# Varying an antibody Fv against a bacterial antibiotic biosynthesis monooxygenase

Target monooxygenase: MSVFMISYQVADEGVAEVVEAIEKAFAAVDAQRPDGIRYAYLRRAGGTEFVALLELADGVENPLPGLAEARRLQATVARWAVGPAPAPQPFDVLGDYRMRG

Starting Fv: VH: EVQLVQSGAEVKKPGESLKISCKGSGYSSIDLFIGWVRQMPGKGLEWMGIIDFLNSYSRYSPSFQGQVTISADKSITTAYLQWSSLKASDTAMYYCARNVSTLETYRIYWGQGTLVTVSS VL: DIVMTQTPLSSPVTLGQPASISCRSSQSVDLFLSLGGLSWLQQRPGQPPRLLIYKASIRASGVPDRFSGSGAGTDFTLKISRVEAEDVGVYYCMQATESSMTFGGGTKVEIK

Folding the sequences together gives this model.
Amino acid sequence: MSVFMISYQVADEGVAEVVEAIEKAFAAVDAQRPDGIRYAYLRRAGGTEFVALLELADGVENPLPGLAEARRLQATVARWAVGPAPAPQPFDVLGDYRMRG
Amino acid sequence: EVQLVQSGAEVKKPGESLKISCKGSGYSSIDLFIGWVRQMPGKGLEWMGIIDFLNSYSRYSPSFQGQVTISADKSITTAYLQWSSLKASDTAMYYCARNVSTLETYRIYWGQGTLVTVSS
Amino acid sequence: DIVMTQTPLSSPVTLGQPASISCRSSQSVDLFLSLGGLSWLQQRPGQPPRLLIYKASIRASGVPDRFSGSGAGTDFTLKISRVEAEDVGVYYCMQATESSMTFGGGTKVEIK
Repeated sequence: MSVFMISYQVADEGVAEVVEAIEKAFAAVDAQRPDGIRYAYLRRAGGTEFVALLELADGVENPLPGLAEARRLQATVARWAVGPAPAPQPFDVLGDYRMRG
Repeated sequence: EVQLVQSGAEVKKPGESLKISCKGSGYSSIDLFIGWVRQMPGKGLEWMGIIDFLNSYSRYSPSFQGQVTISADKSITTAYLQWSSLKASDTAMYYCARNVSTLETYRIYWGQGTLVTVSS
Repeated sequence: DIVMTQTPLSSPVTLGQPASISCRSSQSVDLFLSLGGLSWLQQRPGQPPRLLIYKASIRASGVPDRFSGSGAGTDFTLKISRVEAEDVGVYYCMQATESSMTFGGGTKVEIK
């Protein structure tokens, strides 16, 4: 099991566009129902900080680059992120319990 | 099959302006990005920048920021690379490129190249 | 930000003998938003580049099986099992996202 996390802050002017891109990406994921992934996208309440989490089952290839809306989200984040381009970081899962489901 | 067609070779003098083009096919504005790549004589590939056709936003490699302008005309699916004042060091082959990714495959389409020669 | 370093810079090879090219990246190419993962390009003399291998090991359409790729994370290898005259050219590793492309410095394969 590989868990990747990316975090970044978005310039105020770009927040609405990033939120819209996230919503469209998740609509596409919900429609495609790709197997072997768990995916979440979070925003600090009332803020400009964002966190994405992606878990891939062993042997599962990341399907997100194949979705136009996920690629659009990546490009939108690259445009509006403050500071250096954020990079995904690997994480070990120490525990989880029914996060949203 | 070639899906990116570039404008023809150019011979220019230092100080002149130039705009070269790359016409693409495959019309989805949400996923149409065209990048520009420089190859100086005898040298490797250098990414210059990319344009997002949906919103006309251009992103540049740090080495090329402020050195060239990348633009697009959505109505004819054409990207442009433009110099306001050419230097002899701009002599190079210029390629446009488009990445195409699906859930199953990945492809890169390259233009045929535009040779730009800048000399006195 | 990602930097890719290829070795060797030049690989003179006797016809029919193997060639091996390495690519090391400054960050893991297995980023979850990478298009095509680690890719290899071939550029024959006087031609545009063409995609040879993507996702480290998958041959693009029409690429002969004497070309193979391997690796993960930051270390990748392209091998040509038996070099033919048509394999002369420059080989680049590459990584792309929707809004960027990064190339290795290139490795020239030539017949000695």

The antibody began against a target helix bearing Arg71, Arg72, Gln74, Ala75, Ala78 and Arg79. Heavy CDR-H3 lay along the preceding loop around Pro65, and light CDR-L1 reached toward the neighbouring strands and Pro88.

Antibody residues are marked heavy or light, and all others belong to the target. Numbering is sequential along each chain, not by an antibody scheme. All structures and outcomes came from computation, with nothing measured in the laboratory. Each round modified the best design so far, called the parent.

## 1. Light Leu35→Trp

Light Leu35→Trp ranked about level with the parent and was not kept. Leucine had packed against Pro65 and Arg71, whereas tryptophan met only Arg71. Nearby, light Glu98 traded its Arg71 salt bridge for added contact with Gln74, so gains and losses may have cancelled.

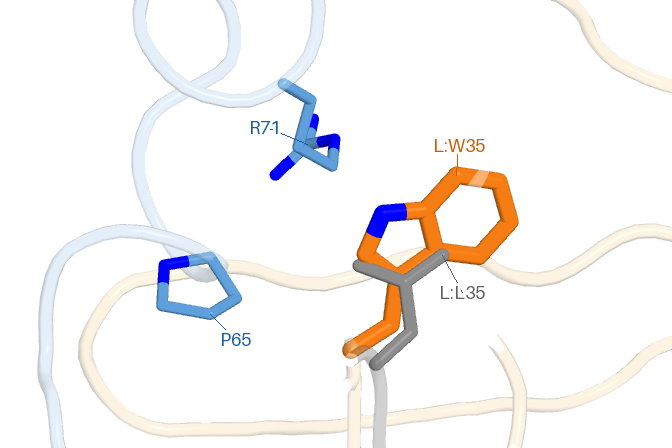
Light Leu35→Trp beside Pro65 and Arg71, with the old side chain gray, the new one orange and target residues blue. Throughout, dashed lines are the polar contacts of just the one model drawn; a bond that most other predictions lack is treated as absent in the text.

## 2. Heavy Phe33→Glu

With heavy Phe33→Glu, the antibody was predicted to bind far more weakly, and the parent stayed. This CDR-H1 ring had rested on Arg72 and Ala75. The variant could not be placed reliably, so the cost of replacing nonpolar packing with a charge is only an inference.

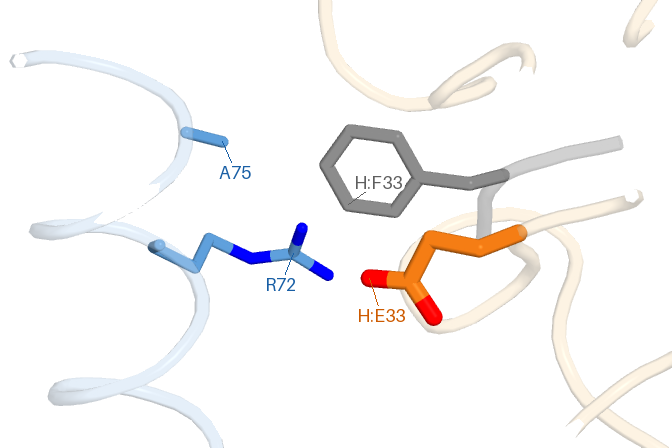
Heavy Phe33→Glu with target Arg72 and Ala75.

## 3. Heavy Asp31→Tyr

Heavy Asp31→Tyr ranked far lower and was dropped. The aspartate, also in CDR-H1, had formed a salt bridge with Arg71, which neutral tyrosine cannot do. That loss probably mattered, although the variant gave no dependable structure to check.

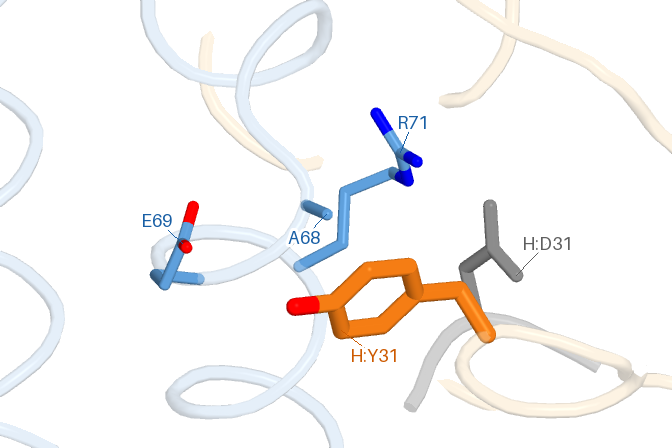
Heavy Asp31→Tyr, laid onto the parent's pose, near Ala68, Glu69 and Arg71.

## 4. Light Glu98→Val

Light Glu98→Val came out ahead in the prediction and became the parent. The CDR-L3 glutamate had packed against Arg71 and Ala75, with a salt bridge to Arg71 and a backbone hydrogen bond to Gln74. Valine gave up both bonds but lay against all three residues.

Elsewhere, light Lys55 parted from Glu61, and heavy Phe33 from Arg72. Burying a charge means stripping away its water, so a compact nonpolar group may have suited this spot despite the losses.

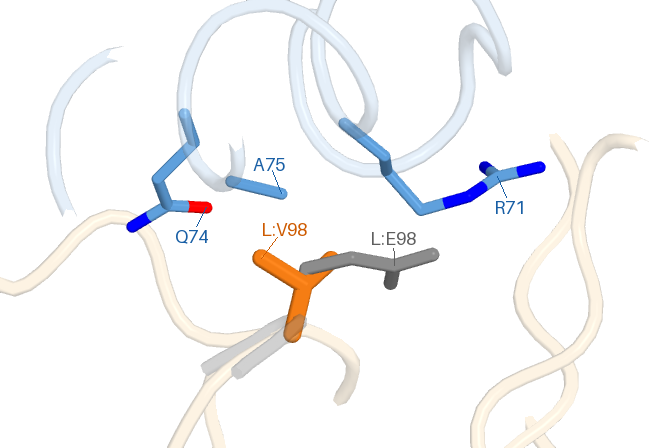
Light Glu98→Val with target Arg71, Gln74 and Ala75.

## 5. Heavy Tyr57→Arg

Predicted binding weakened with heavy Tyr57→Arg, which was set aside. The CDR-H2 tyrosine had leaned on Arg79. Arginine kept that contact and added a salt bridge to Glu17, but brought its positive charge close to Arg79. Repulsion, along with a lost hydrogen bond from heavy Ser101 to Pro65, may have outweighed the bridge and some new CDR-L1 contacts.

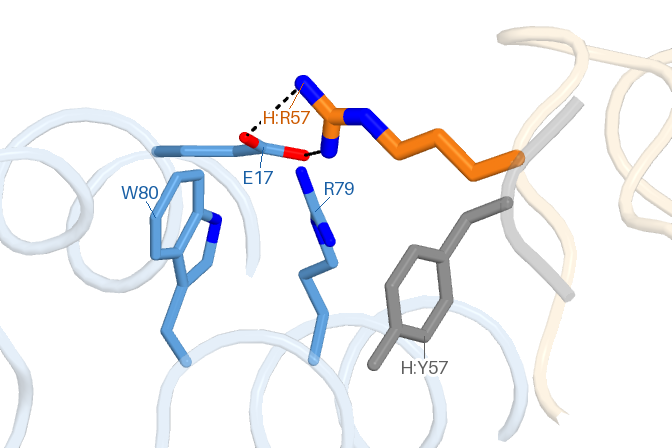
Heavy Tyr57→Arg among target Glu17, Arg79 and Trp80.

## 6. Light Phe32→Trp

The light Phe32→Trp variant was predicted to bind more tightly and was carried forward. In the parent's model, this CDR-L1 phenylalanine only grazed Gln74 and Pro88. Tryptophan settled against Pro88 and the strand residues Phe4, Met5, Ile6, Ala52, Leu53 and Leu54, with backbone hydrogen bonds to Asn62 and Gln74.

The larger ring apparently filled a hydrophobic pocket. Light Leu33 also reached Ile6, and light Lys55 regained its salt bridge with Glu61.

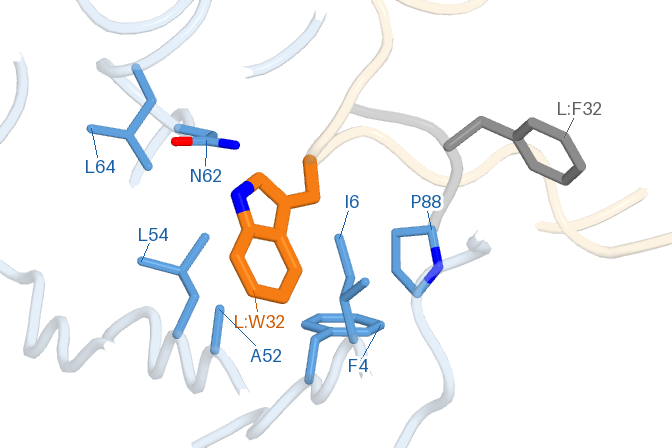
Light Phe32→Trp, with the old binder laid onto the new pose, amid Phe4, Ile6, Ala52, Leu54, Asn62 and Pro88.

## 7. Light Leu31→Tyr

Light Leu31→Tyr left the ranking essentially unchanged, so the parent stood. Leucine had made a backbone hydrogen bond to Asn62, while tyrosine instead rested on Pro88, seemingly an even exchange.

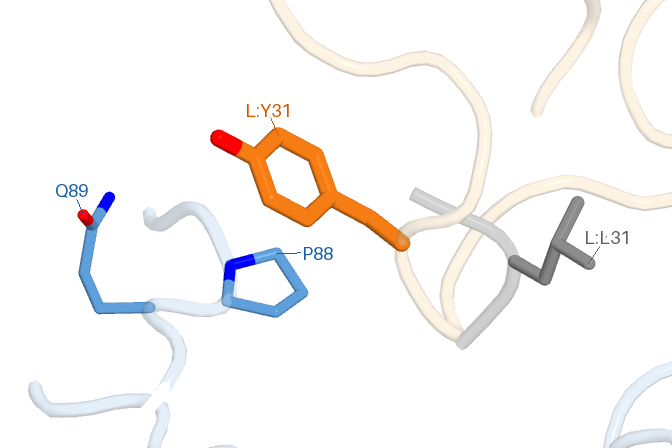
Light Leu31→Tyr next to target Pro88 and Gln89.

## 8. Heavy Phe33→Trp

Heavy Phe33→Trp came out behind in the prediction and was discarded. Phenylalanine had touched Ala75, and tryptophan touched Arg72 as well, so the contacts did not explain the decline. Together with round 2, the result suggested a preference for a nonpolar ring of moderate size.

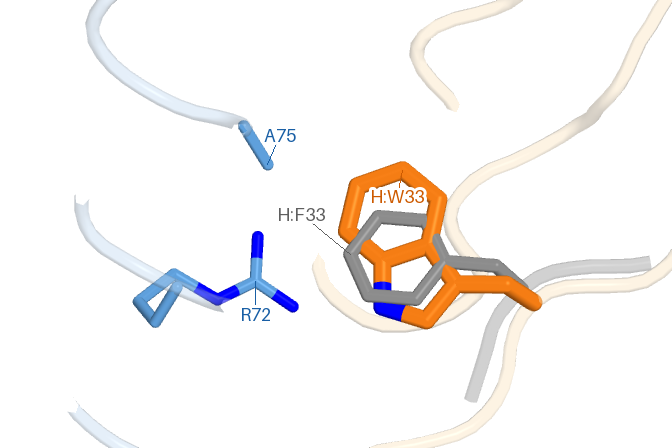
Heavy Phe33→Trp beside target Arg72 and Ala75.

## 9. Heavy Arg59→Gly and light Trp32→Leu

Combining heavy Arg59→Gly with light Trp32→Leu lowered the rank, and neither was kept. Glycine lost the CDR-H2 arginine's hydrogen bond to the Ala78 backbone and made no lasting contact. Leucine held only Phe4, Leu54 and Pro88 in the pocket, without the backbone hydrogen bonds. Either mutation, or both, could have been responsible.

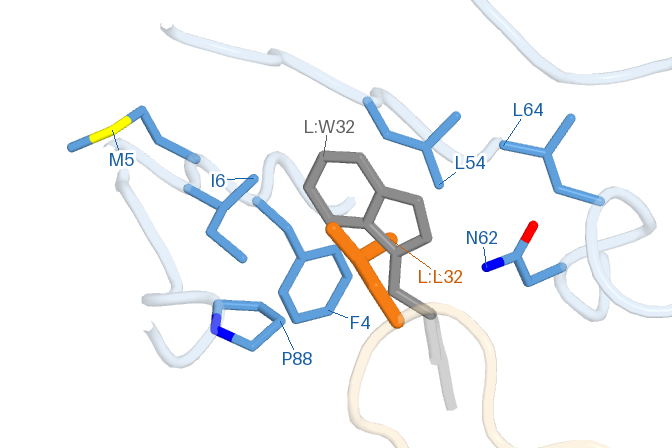
Light Trp32→Leu with target residues including Phe4, Met5, Ile6, Leu54 and Pro88.

## 10. Heavy Ser101→Val

Heavy Ser101→Val ranked higher, giving a new parent. The CDR-H3 serine had hydrogen-bonded to the Pro65 backbone and, through its own backbone, to Arg71. Valine simply packed against Pro65, while heavy Leu103 slipped off Pro63. As in round 4, nonpolar contact may have been worth more than polar bonds that compete with water.

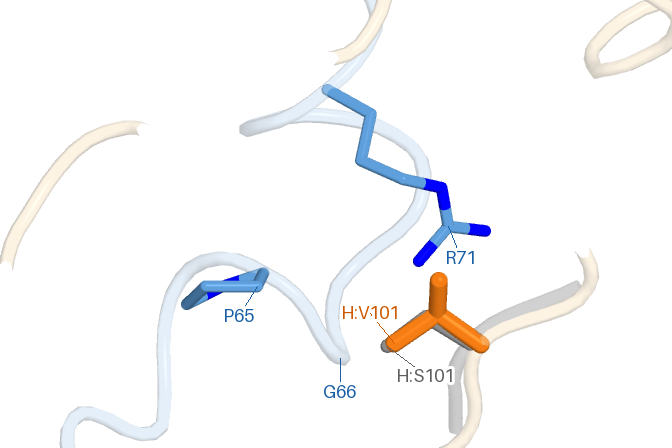
Heavy Ser101→Val near target Pro65, Gly66 and Arg71.

## 11. Heavy Leu103→Ala and light Leu33→Asn

Heavy Leu103→Ala and light Leu33→Asn together roughly tied with the parent, which was retained. Heavy Leu103 had covered Gly66 and Leu67, whereas alanine just brushed Gly66. Light Asn33 lost the leucine's contacts with Ile6 and Pro88 but stayed on Gln74, adding a backbone hydrogen bond there. The lost packing may have mattered little, or been offset by that bond.

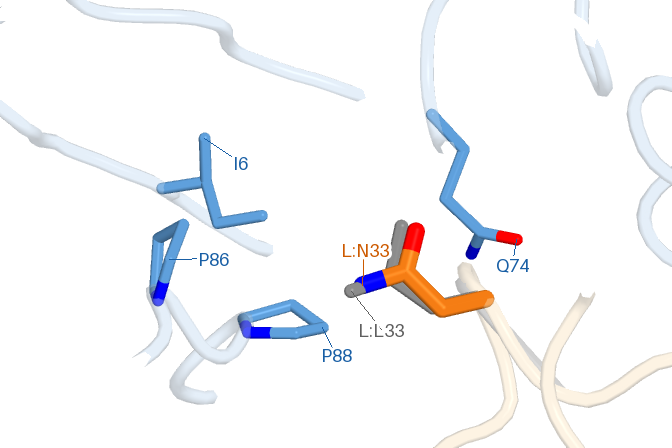
Light Leu33→Asn with target Ile6, Gln74, Pro86 and Pro88.

## 12. Light Leu31→Lys and light Ser99→Ile

Tighter binding was predicted for light Leu31→Lys with light Ser99→Ile, and both entered the parent. Lysine preserved the Phe4 contact and backbone hydrogen bond to Asn62 that leucine had made. In CDR-L3, serine had scarcely reached Ala78, but isoleucine packed against both Ala75 and Ala78.

Heavy Arg59 also gained packing against Ala78 and heavy Leu103 returned to Pro63, while light Lys55 lost its salt bridge. Covering the alanines is a plausible source of the gain, but neither mutation was tested alone.

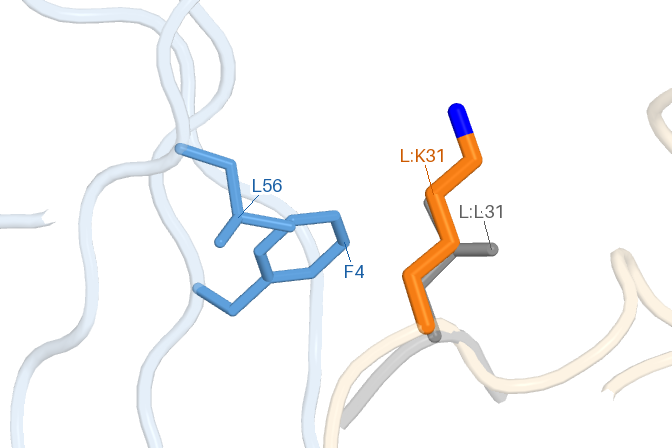
Light Leu31→Lys beside target Phe4 and Leu56.

## 13. Light Trp32→Leu

On its own, light Trp32→Leu was predicted to bind more weakly, so tryptophan stayed. Leucine still met Phe4, Asn62 and Pro88 but lost Met5, Ile6, Tyr39, Ala52, Leu53 and Leu54. Its neighbours light Lys31 and light Leu33 shed contacts too, suggesting that the large ring both filled the pocket and steadied the loop.

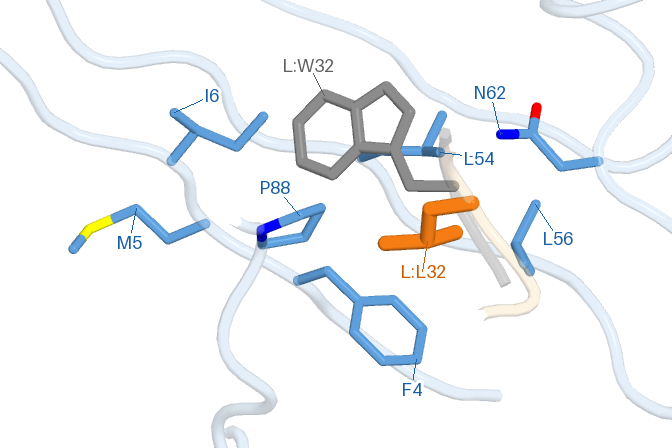
Light Trp32→Leu among target Phe4, Met5, Ile6, Leu54, Leu56, Asn62 and Pro88.

## 14. Heavy Leu103→Ile

Heavy Leu103→Ile made no clear difference to the rank and was not adopted. Isoleucine kept the leucine's contacts with Gly66 and Leu67 but missed Gln32 and Pro63, which apparently contributed little.

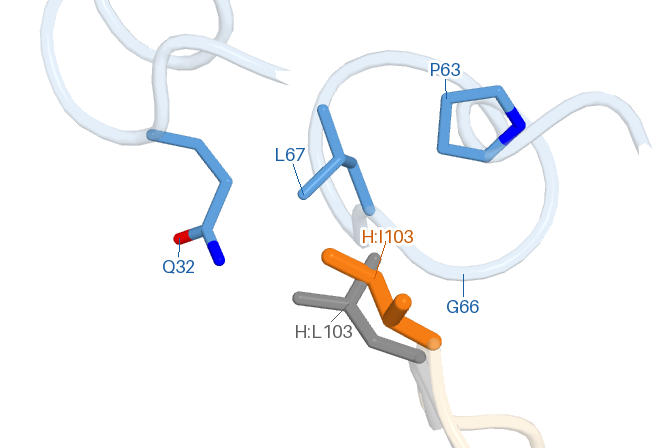
Heavy Leu103→Ile with target Gln32, Pro63, Gly66 and Leu67.

## 15. Heavy Leu103→Phe

The prediction put heavy Leu103→Phe on a par with the parent, and leucine remained. Both side chains lay against Gln32, Pro63, Gly66 and Leu67, so the extra bulk found no new partner.

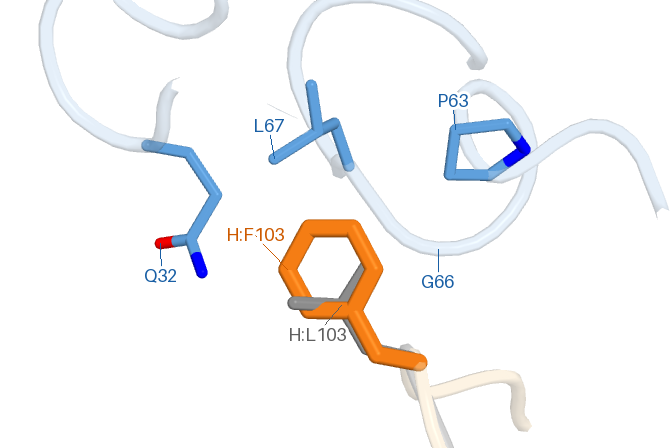
Heavy Leu103→Phe alongside target Gln32, Pro63, Gly66 and Leu67.

## The resulting design and the target's preferences

The best design came from round 12 and ranked far higher than the start. It carried heavy Ser101→Val and the light mutations Leu31→Lys, Phe32→Trp, Glu98→Val and Ser99→Ile.

Final Fv: VH: EVQLVQSGAEVKKPGESLKISCKGSGYSSIDLFIGWVRQMPGKGLEWMGIIDFLNSYSRYSPSFQGQVTISADKSITTAYLQWSSLKASDTAMYYCARNVVTLETYRIYWGQGTLVTVSS VL: DIVMTQTPLSSPVTLGQPASISCRSSQSVDKWLSLGGLSWLQQRPGQPPRLLIYKASIRASGVPDRFSGSGAGTDFTLKISRVEAEDVGVYYCMQATVISMTFGGGTKVEIK

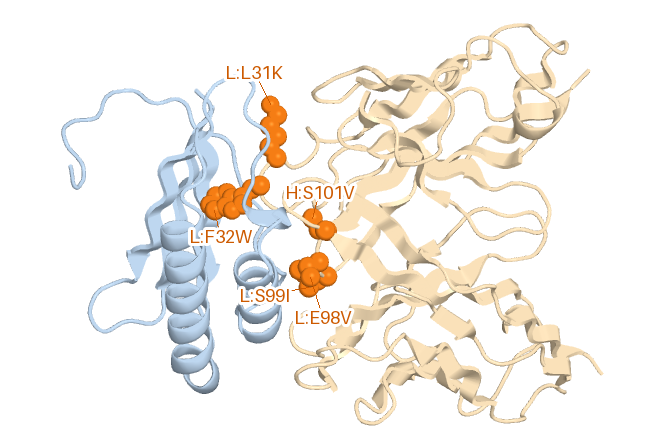
The whole final complex, with the target pale blue, the antibody pale orange and side chains that differ from the start as orange spheres.

The predictions favored tryptophan at light 32, reaching into the hydrophobic strands, over phenylalanine or leucine. They preferred valine to the original polar residues at light 98 and heavy 101, although the latter's Pro65 contact was not evident in the final model. Light Ile99 over the helix alanines was favored in company with light Lys31. Heavy 103 tolerated several nonpolar side chains.

Along the helix, the predictions favored keeping heavy Asp31 opposite Arg71, heavy Phe33 on Ala75 and heavy Tyr57 against Arg79. The final model also retained heavy Asp52 paired with Arg72 and heavy Arg59 bonded to Ala78, though neither was varied alone. The changes to avoid, by these predictions, were a smaller side chain at light 32, tyrosine in place of the acid at heavy 31, an acid or a bulkier ring at heavy 33, and a positive charge at heavy 57 beside Arg79.